# Side-chain swaps in a minibinder for a Niabella PDZ domain-containing protein

Target, a PDZ domain-containing protein from Niabella: MDSFGVQKPSLKKLAHQPAIPALTIMTGDVSNIKPVDFLGGLIKSVDGLGDRSAYGLPDENGVIVINEGKGLLEQSKLHAKDVILMADGKKIESVKELLDIYHTLKNFNSIINLSIIRGQQQMEIKLKIK

Starting minibinder: SYLEEFIRKLEAMDDPMIHILVKVLRELMREYREAEGSNEERAEEIGRLIKMLVIILMDLSRERQ

Predicted structure:
């Protein structure tokens, strides 16, 4: 028997999701990345393999909601530990990209449609930006 | 404004497709300003067209750096 036990917590064990909660409670708390203020809350870019693993992401891209705060993120029903992956059909790789879309659209639109992951589930959220 | 800076960067690119789309974007922005405050349903409709075009332009500009 290999003591390195390559019984990895693999995706083929997704029926195992109750046992995978450990992965969902691991914070990608790569504490060296400071959150950015946005719409009353705090966000940060996914940073490296640690964040990808901690949040169960398909790649190392996205924007993590650290704290929805008291404002439009919270009013839009975003939650801490949500990860934003798409905005209006555009892949979002970083906070900069999310902010670029926000600032371009905020004078002409009231909503940005987000695709997010929350607890390993993909869902759509209407982000109020006004 | 941020949007005007974005538009100026697009206009400086040597890409005929981007230039055509920016002309359309500027016209939509003008129509939006005319509609807001007097025809909010139309302003909202134009706002959705502006969104679509901005997203397209962001993708094109990245591809053609």

All structures and binding outcomes here were predicted by computation, and none was measured.

## Trial 1: G47T, I50V and D59E

Following G47T, I50V and D59E, predicted binding fell sharply, so the starting design remained the current lead. In the binder's third helix, Thr47 kept glycine's backbone hydrogen bond to target Asn109, and both it and the smaller Val50 lay against target Phe108. Glu59 lost the salt bridge that aspartate had made with target Lys90. No swap could be blamed individually.

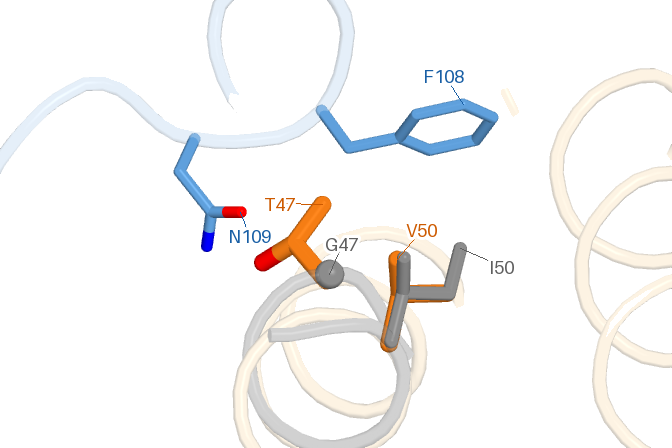
G47T and I50V beside target Phe108 and Asn109, with old side chains gray, new ones orange and target residues blue. Dashes in these pictures mark polar contacts in a single prediction; the discussion ignores those that don't recur across predictions.

## Trial 2: K51R and I55N

Modelled binding after K51R and I55N was far weaker. Binder Arg51 preserved lysine's salt bridge to target Asp88 and hydrogen bond to the Ile111 backbone, but left Asn109. Binder Ile55 had rested against target Asp88, Lys90 and Ile101, whereas polar Asn55 reached only Lys90. Losing hydrophobic cover over Ile101 may have been costly.

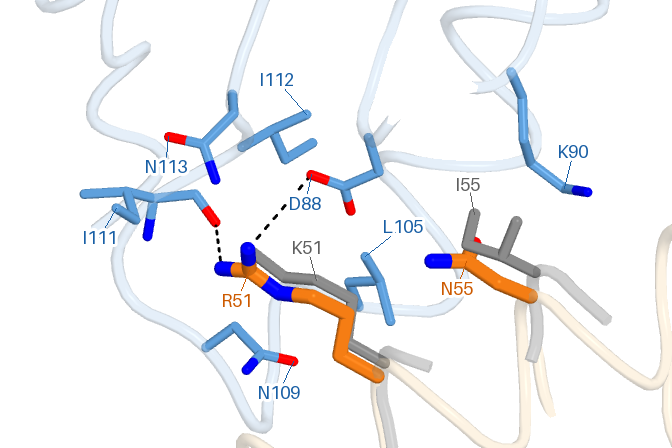
K51R and I55N with target Asp88, Lys90, Leu105, Asn109 and Ile111.

## Trial 3: I55A and R62K

The I55A and R62K variant was predicted to bind much less tightly than the current lead. Binder Lys62, like arginine, paired with target Glu97 while sitting near the like-charged Lys90. Binder Ala55, however, held none of isoleucine's contacts, making its short side chain the likelier cause.

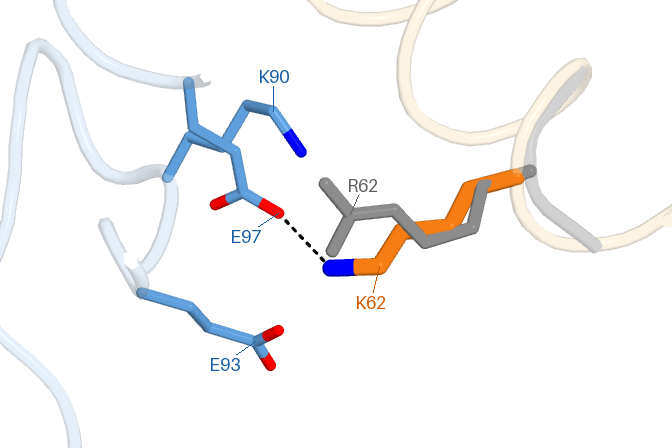
R62K near target Lys90, Glu93 and Glu97.

## Trial 4: Y32H and R62N

Following Y32H and R62N, the complex showed essentially unchanged predicted binding, and neither swap was kept. His32, in the binder's second helix, replaced tyrosine's ring against target Phe108. Binder Asn62 gave up the salt bridge to target Glu97 but also removed a positive charge near Lys90, and these effects may have cancelled.

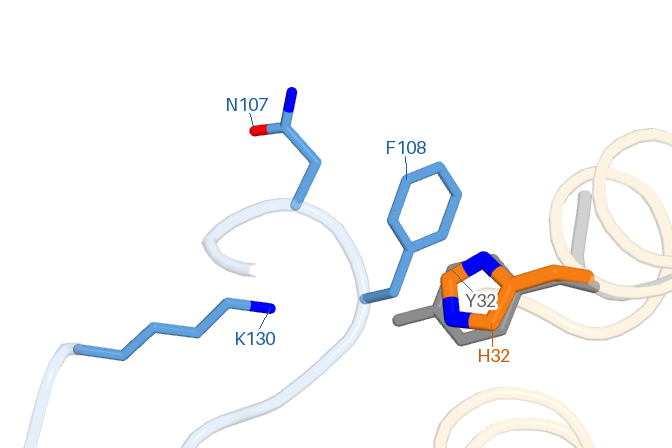
Y32H with target Asn107, Phe108 and Lys130.

## Trial 5: M29Y and Y32D

Computed binding after M29Y and Y32D was weaker. Both binder positions still touched target Phe108, while binder Tyr2 lost its contact and hydrogen bond with target Asp100. A carboxylate is a poor partner for a phenyl ring, and the bulkier Tyr29 may also have shifted the fit.

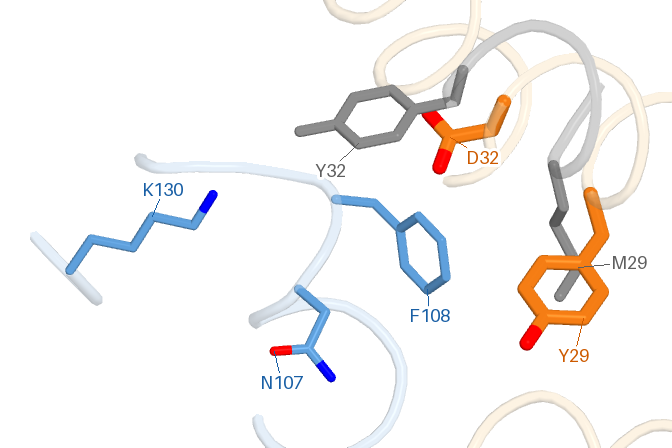
Y32D and M29Y around target Asn107 and Phe108.

## Trial 6: M58F and R62I

The M58F and R62I variant was expected to bind about as tightly as the current lead, which stayed in place. Binder Phe58 covered the same target residues as methionine: Lys90, Asp100, Ile101 and Thr104. Binder Ile62 lost the Glu97 salt bridge and only grazed Lys90, again suggesting that arginine was dispensable.

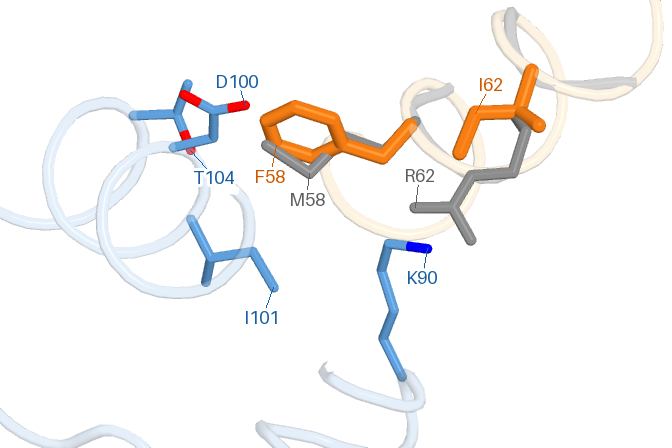
M58F and R62I with target Lys90, Asp100, Ile101 and Thr104, the old binder superimposed on the new pose.

## Trial 7: I50T, V54L and M58W

Following I50T, V54L and M58W, predicted binding was severely impaired. Binder Thr50 brought a polar side chain to target Phe108, and Leu54 added bulk where valine had met target Thr104 and Leu105. Binder Trp58 lost Thr104, and Ile55 lost Lys90. Enlarging residues on successive turns of the third helix may have kept it from seating closely.

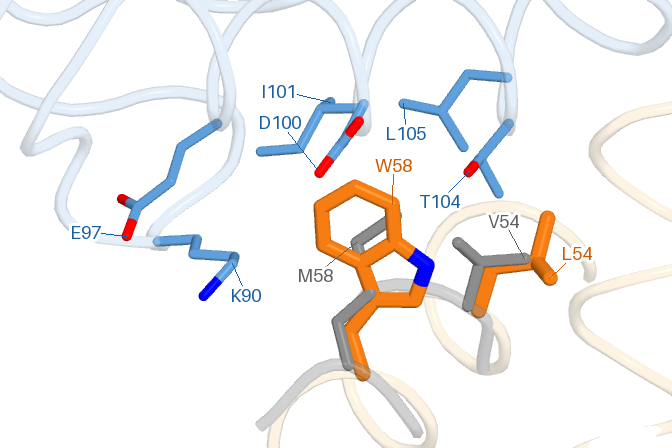
M58W and V54L facing target Lys90, Asp100, Ile101, Thr104 and Leu105.

## Trial 8: Y2H, H19N and D59M

Modelled binding after Y2H, H19N and D59M improved, and this variant became the current lead. His2, in the binder's first helix, kept tyrosine's contact with target His103 but released Asp100. Binder position 19 made no steady target contact before or after. Binder Met59 traded the salt bridge with target Lys90 for side-chain packing, which lysine's long hydrocarbon stem can support.

Elsewhere, binder Leu3 reached target Thr104, and binder Arg62 gained a salt bridge with Glu93. The credit belonged to the swaps as a set.

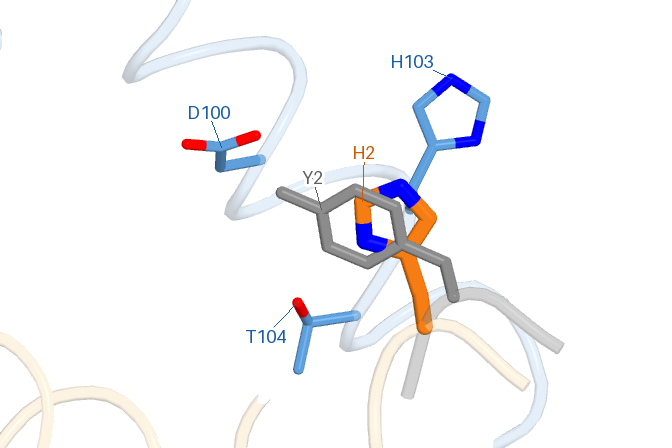
Y2H beside target Asp100, His103 and Thr104.

## Trial 9: I50L and M58I

The I50L and M58I variant was predicted to bind far less tightly than the current lead. Binder Leu50 stayed against target Phe108, but Ile58 retained only Lys90, losing methionine's contacts with Ile101 and Thr104. Isoleucine, shorter and branched near the backbone, probably could not span that surface. A new hydrogen bond from binder His2 to the target's Asp100 backbone did not compensate.

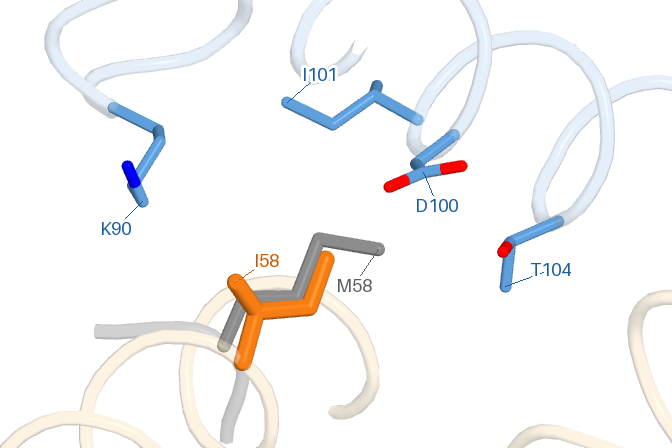
M58I with target Lys90, Asp100, Ile101 and Thr104.

## Trial 10: K51H and V54L

Following K51H and V54L, predicted binding dropped steeply, and the binder could not be placed reliably enough to read its contacts. Binder Lys51 had linked target Asp88 and the Ile111 backbone while lying along Leu105 and Asn109. Shorter and mostly uncharged, histidine would struggle to do the same, though binder Leu54 may have contributed.

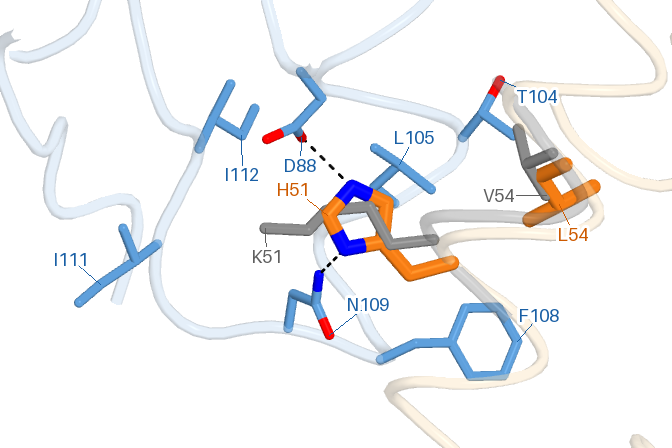
K51H and V54L with target Asp88, Thr104, Leu105, Asn109 and Ile111.

## Trial 11: L3M and V54L

Computed binding after L3M and V54L was reduced. Binder Met3 kept leucine's contacts with target Thr104 and Phe108. Binder Leu54 still met Thr104 and Leu105, but its neighbor Ile55 lost target Ile101. Each variant carrying V54L had fared worse, suggesting limited room there, although the swap was never tested alone.

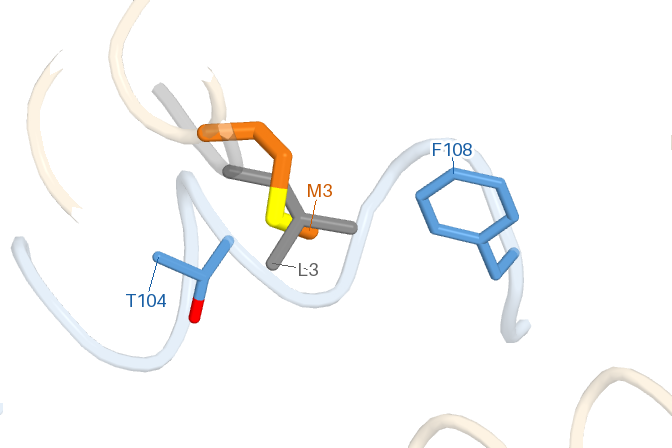
L3M against target Thr104 and Phe108.

## Trial 12: L3T, Y32N and K51V

The L3T, Y32N and K51V variant was expected to bind much more weakly. Binder Thr3 hydrogen-bonded to the target's Thr104 backbone, but Asn32 only brushed Asn107 and Phe108, where the current lead's tyrosine had a backbone hydrogen bond and a ring contact, respectively. Binder Val51 could make neither the Asp88 salt bridge nor the Ile111 hydrogen bond, and Gly47 lost target Asn109. These losses plausibly outweighed the gain.

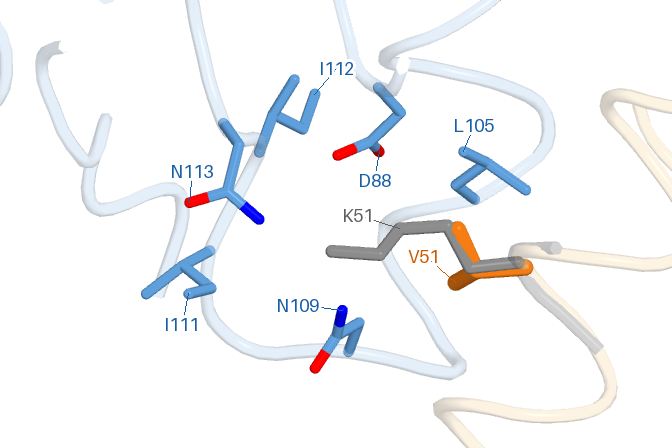
K51V with target Asp88, Leu105, Asn109 and Ile111.

## Trial 13: Y32K and M59E

Following Y32K and M59E, the complex showed greatly impaired predicted binding. Binder Lys32 touched target Phe108 but lacked tyrosine's ring and its hydrogen bond to Asn107. Binder Glu59 replaced methionine's packing with a salt bridge to target Lys90. Such exposed charge pairs compete with water, so this one may have offered little in exchange for nonpolar contact.

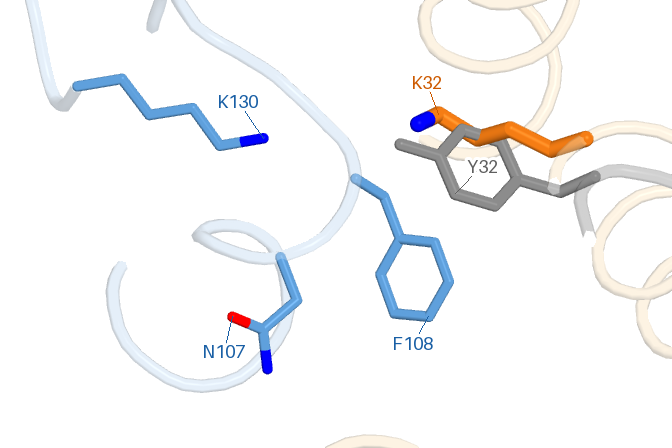
Y32K near target Asn107, Phe108 and Lys130.

## Trial 14: H2S, R48T and K51R

Modelled binding after H2S, R48T and K51R was far weaker. Binder Arg51 reproduced lysine's contacts, and binder position 48 remained only marginally in touch with target Asn109. The clearest change was at binder position 2, where serine barely reached target His103. Losing histidine's ring may have mattered, but the contacts did not fully explain so large a drop.

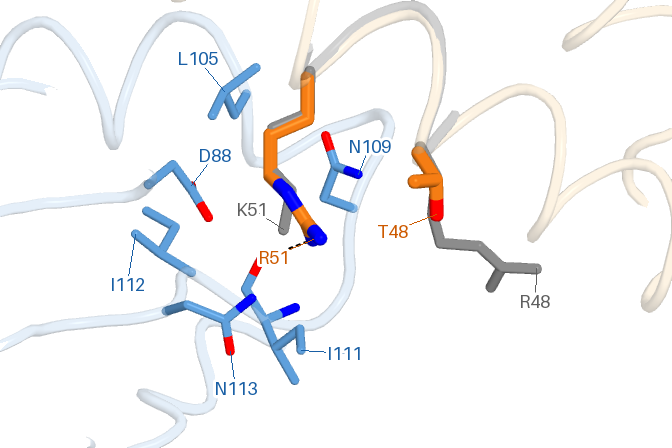
K51R and R48T with target Asp88, Leu105, Asn109 and Ile111.

## Trial 15: L3I and Y32F

The L3I and Y32F variant was predicted to bind more tightly and became the current lead. Binder Ile3 kept leucine's contacts with target Thr104 and Phe108. Binder Phe32 stayed against Phe108 while giving up tyrosine's hydrogen bond to the Asn107 backbone. With no new partner for either residue, a better hydrophobic fit around Phe108 was plausible but unproven.

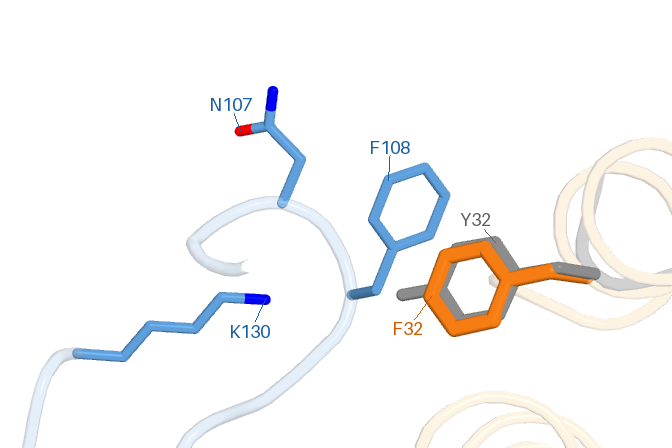
Y32F with target Asn107, Phe108 and Lys130.

## Trial 16: K51R and R62Q

Following K51R and R62Q, predicted binding was about the same, and neither swap was carried forward. Binder Arg51 again matched lysine's contacts. Binder Gln62 exchanged salt bridges with target Glu93 and Glu97 for a hydrogen bond to Lys90, relieving the like-charge pairing. The tolerance of Arg51 here suggested that its companion swaps had driven the losses in trials 2 and 14.

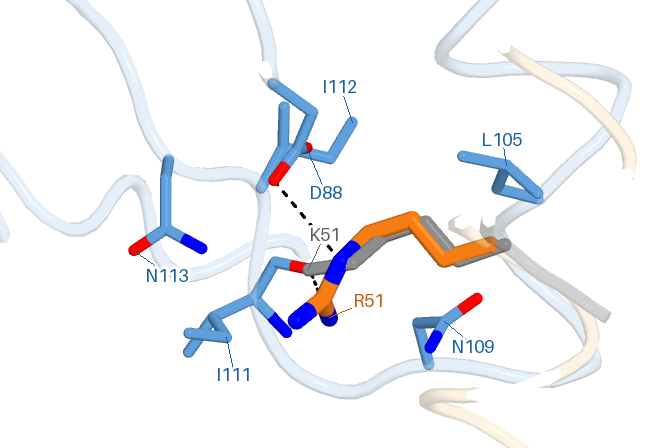
K51R with target Asp88, Leu105, Asn109 and Ile111.

## Trial 17: H2T, F32V and I55Y

Computed binding after H2T, F32V and I55Y declined. Binder Thr2 largely lost the current lead's contact with target His103 and hydrogen bond to Thr104, while Val32 offered Phe108 a smaller surface. Binder Tyr55 gained target Leu105 and a hydrogen bond to Asp88, but Met58 lost Thr104 and Met59 lost Lys90. The larger ring may have displaced its neighbors.

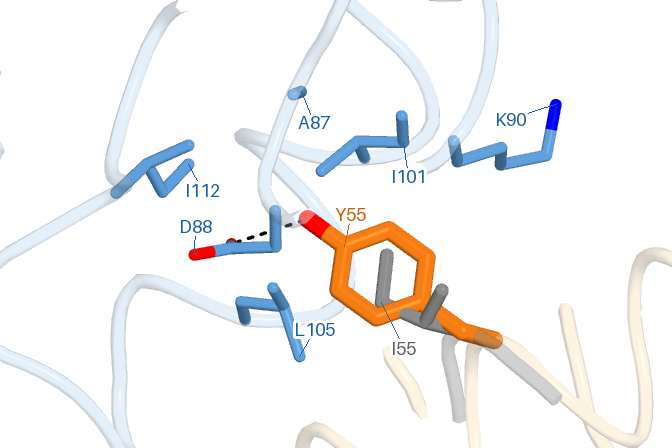
I55Y among target Ala87, Asp88, Lys90, Ile101 and Leu105.

## Trial 18: M29W and F32Y

The M29W and F32Y variant was expected to bind less tightly than the current lead. Both binder residues still met target Phe108, and Tyr32 restored the hydrogen bond to the Asn107 backbone. However, binder Ile3 and Met58 both lost target Thr104. As with tyrosine earlier, a large ring at position 29 may have disturbed packing nearby.

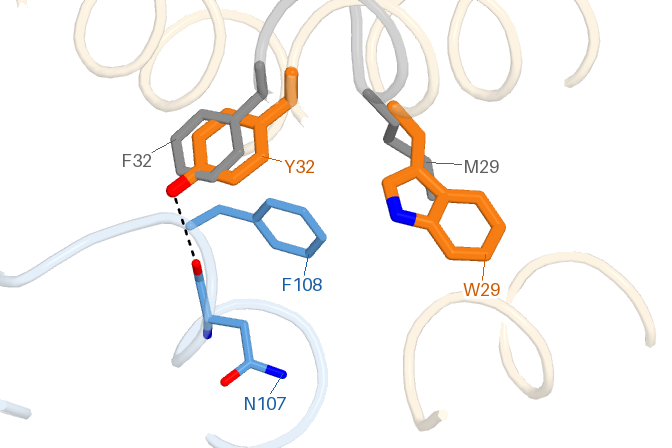
M29W and F32Y beside target Asn107 and Phe108.

## Trial 19: F32L and K51E

Following F32L and K51E, predicted binding fell sharply, and no dependable arrangement of the complex emerged. Binder Leu32 removed the ring that had faced target Phe108, and Glu51 put a negative charge where lysine had paired with target Asp88. Repulsion was a likely cause, though the new contacts could not be assessed.

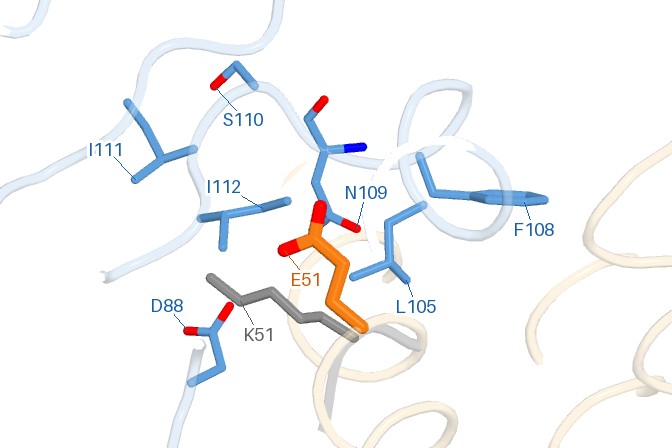
K51E with target Asp88, Leu105, Asn109 and Ile111, the variant superimposed on the earlier design's pose.

## The final design

The best design came from trial 15 and carried Y2H, L3I, H19N, Y32F and D59M. Its interface was modelled with confidence, and its predicted binding was far better than that of the starting design.

Final sequence: SHIEEFIRKLEAMDDPMINILVKVLRELMREFREAEGSNEERAEEIGRLIKMLVIILMMLSRERQ

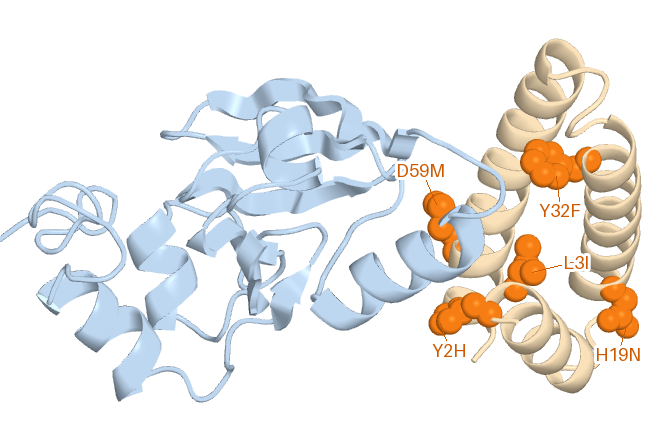
The whole final complex, with the target pale blue, the binder pale orange and side chains that differ from the start as orange spheres.

## What this target wants from a binder

Because swaps came in groups, preferences at single positions remained inferences. The predictions favored a long, positive side chain at binder position 51, lysine or arginine, reaching target Asp88 and the Ile111 backbone. They also favored a hydrophobic surround for target Phe108, supplied by binder Ile3, Met29, Phe32 and Ile50, with Gly47 hydrogen-bonded to neighboring Asn109.

Across the target helix bearing Ile101, Thr104 and Leu105, the favored binder residues were compact Val54, Ile55, and methionine or phenylalanine at 58. The best design also placed His2 against target His103 and Met59 against Lys90. Binder position 62 was permissive, accepting asparagine, isoleucine or glutamine despite the lost salt bridges.

The predictions argued against short or acidic residues at binder position 51, charge at 32, large rings at 29, leucine at 54, small or polar replacements at 55, isoleucine or tryptophan at 58, and glutamate at 59. Overall, they favored preserving the charge pair at target Asp88 and fitting nonpolar side chains closely around it, while extra hydrogen bonds did not reliably help.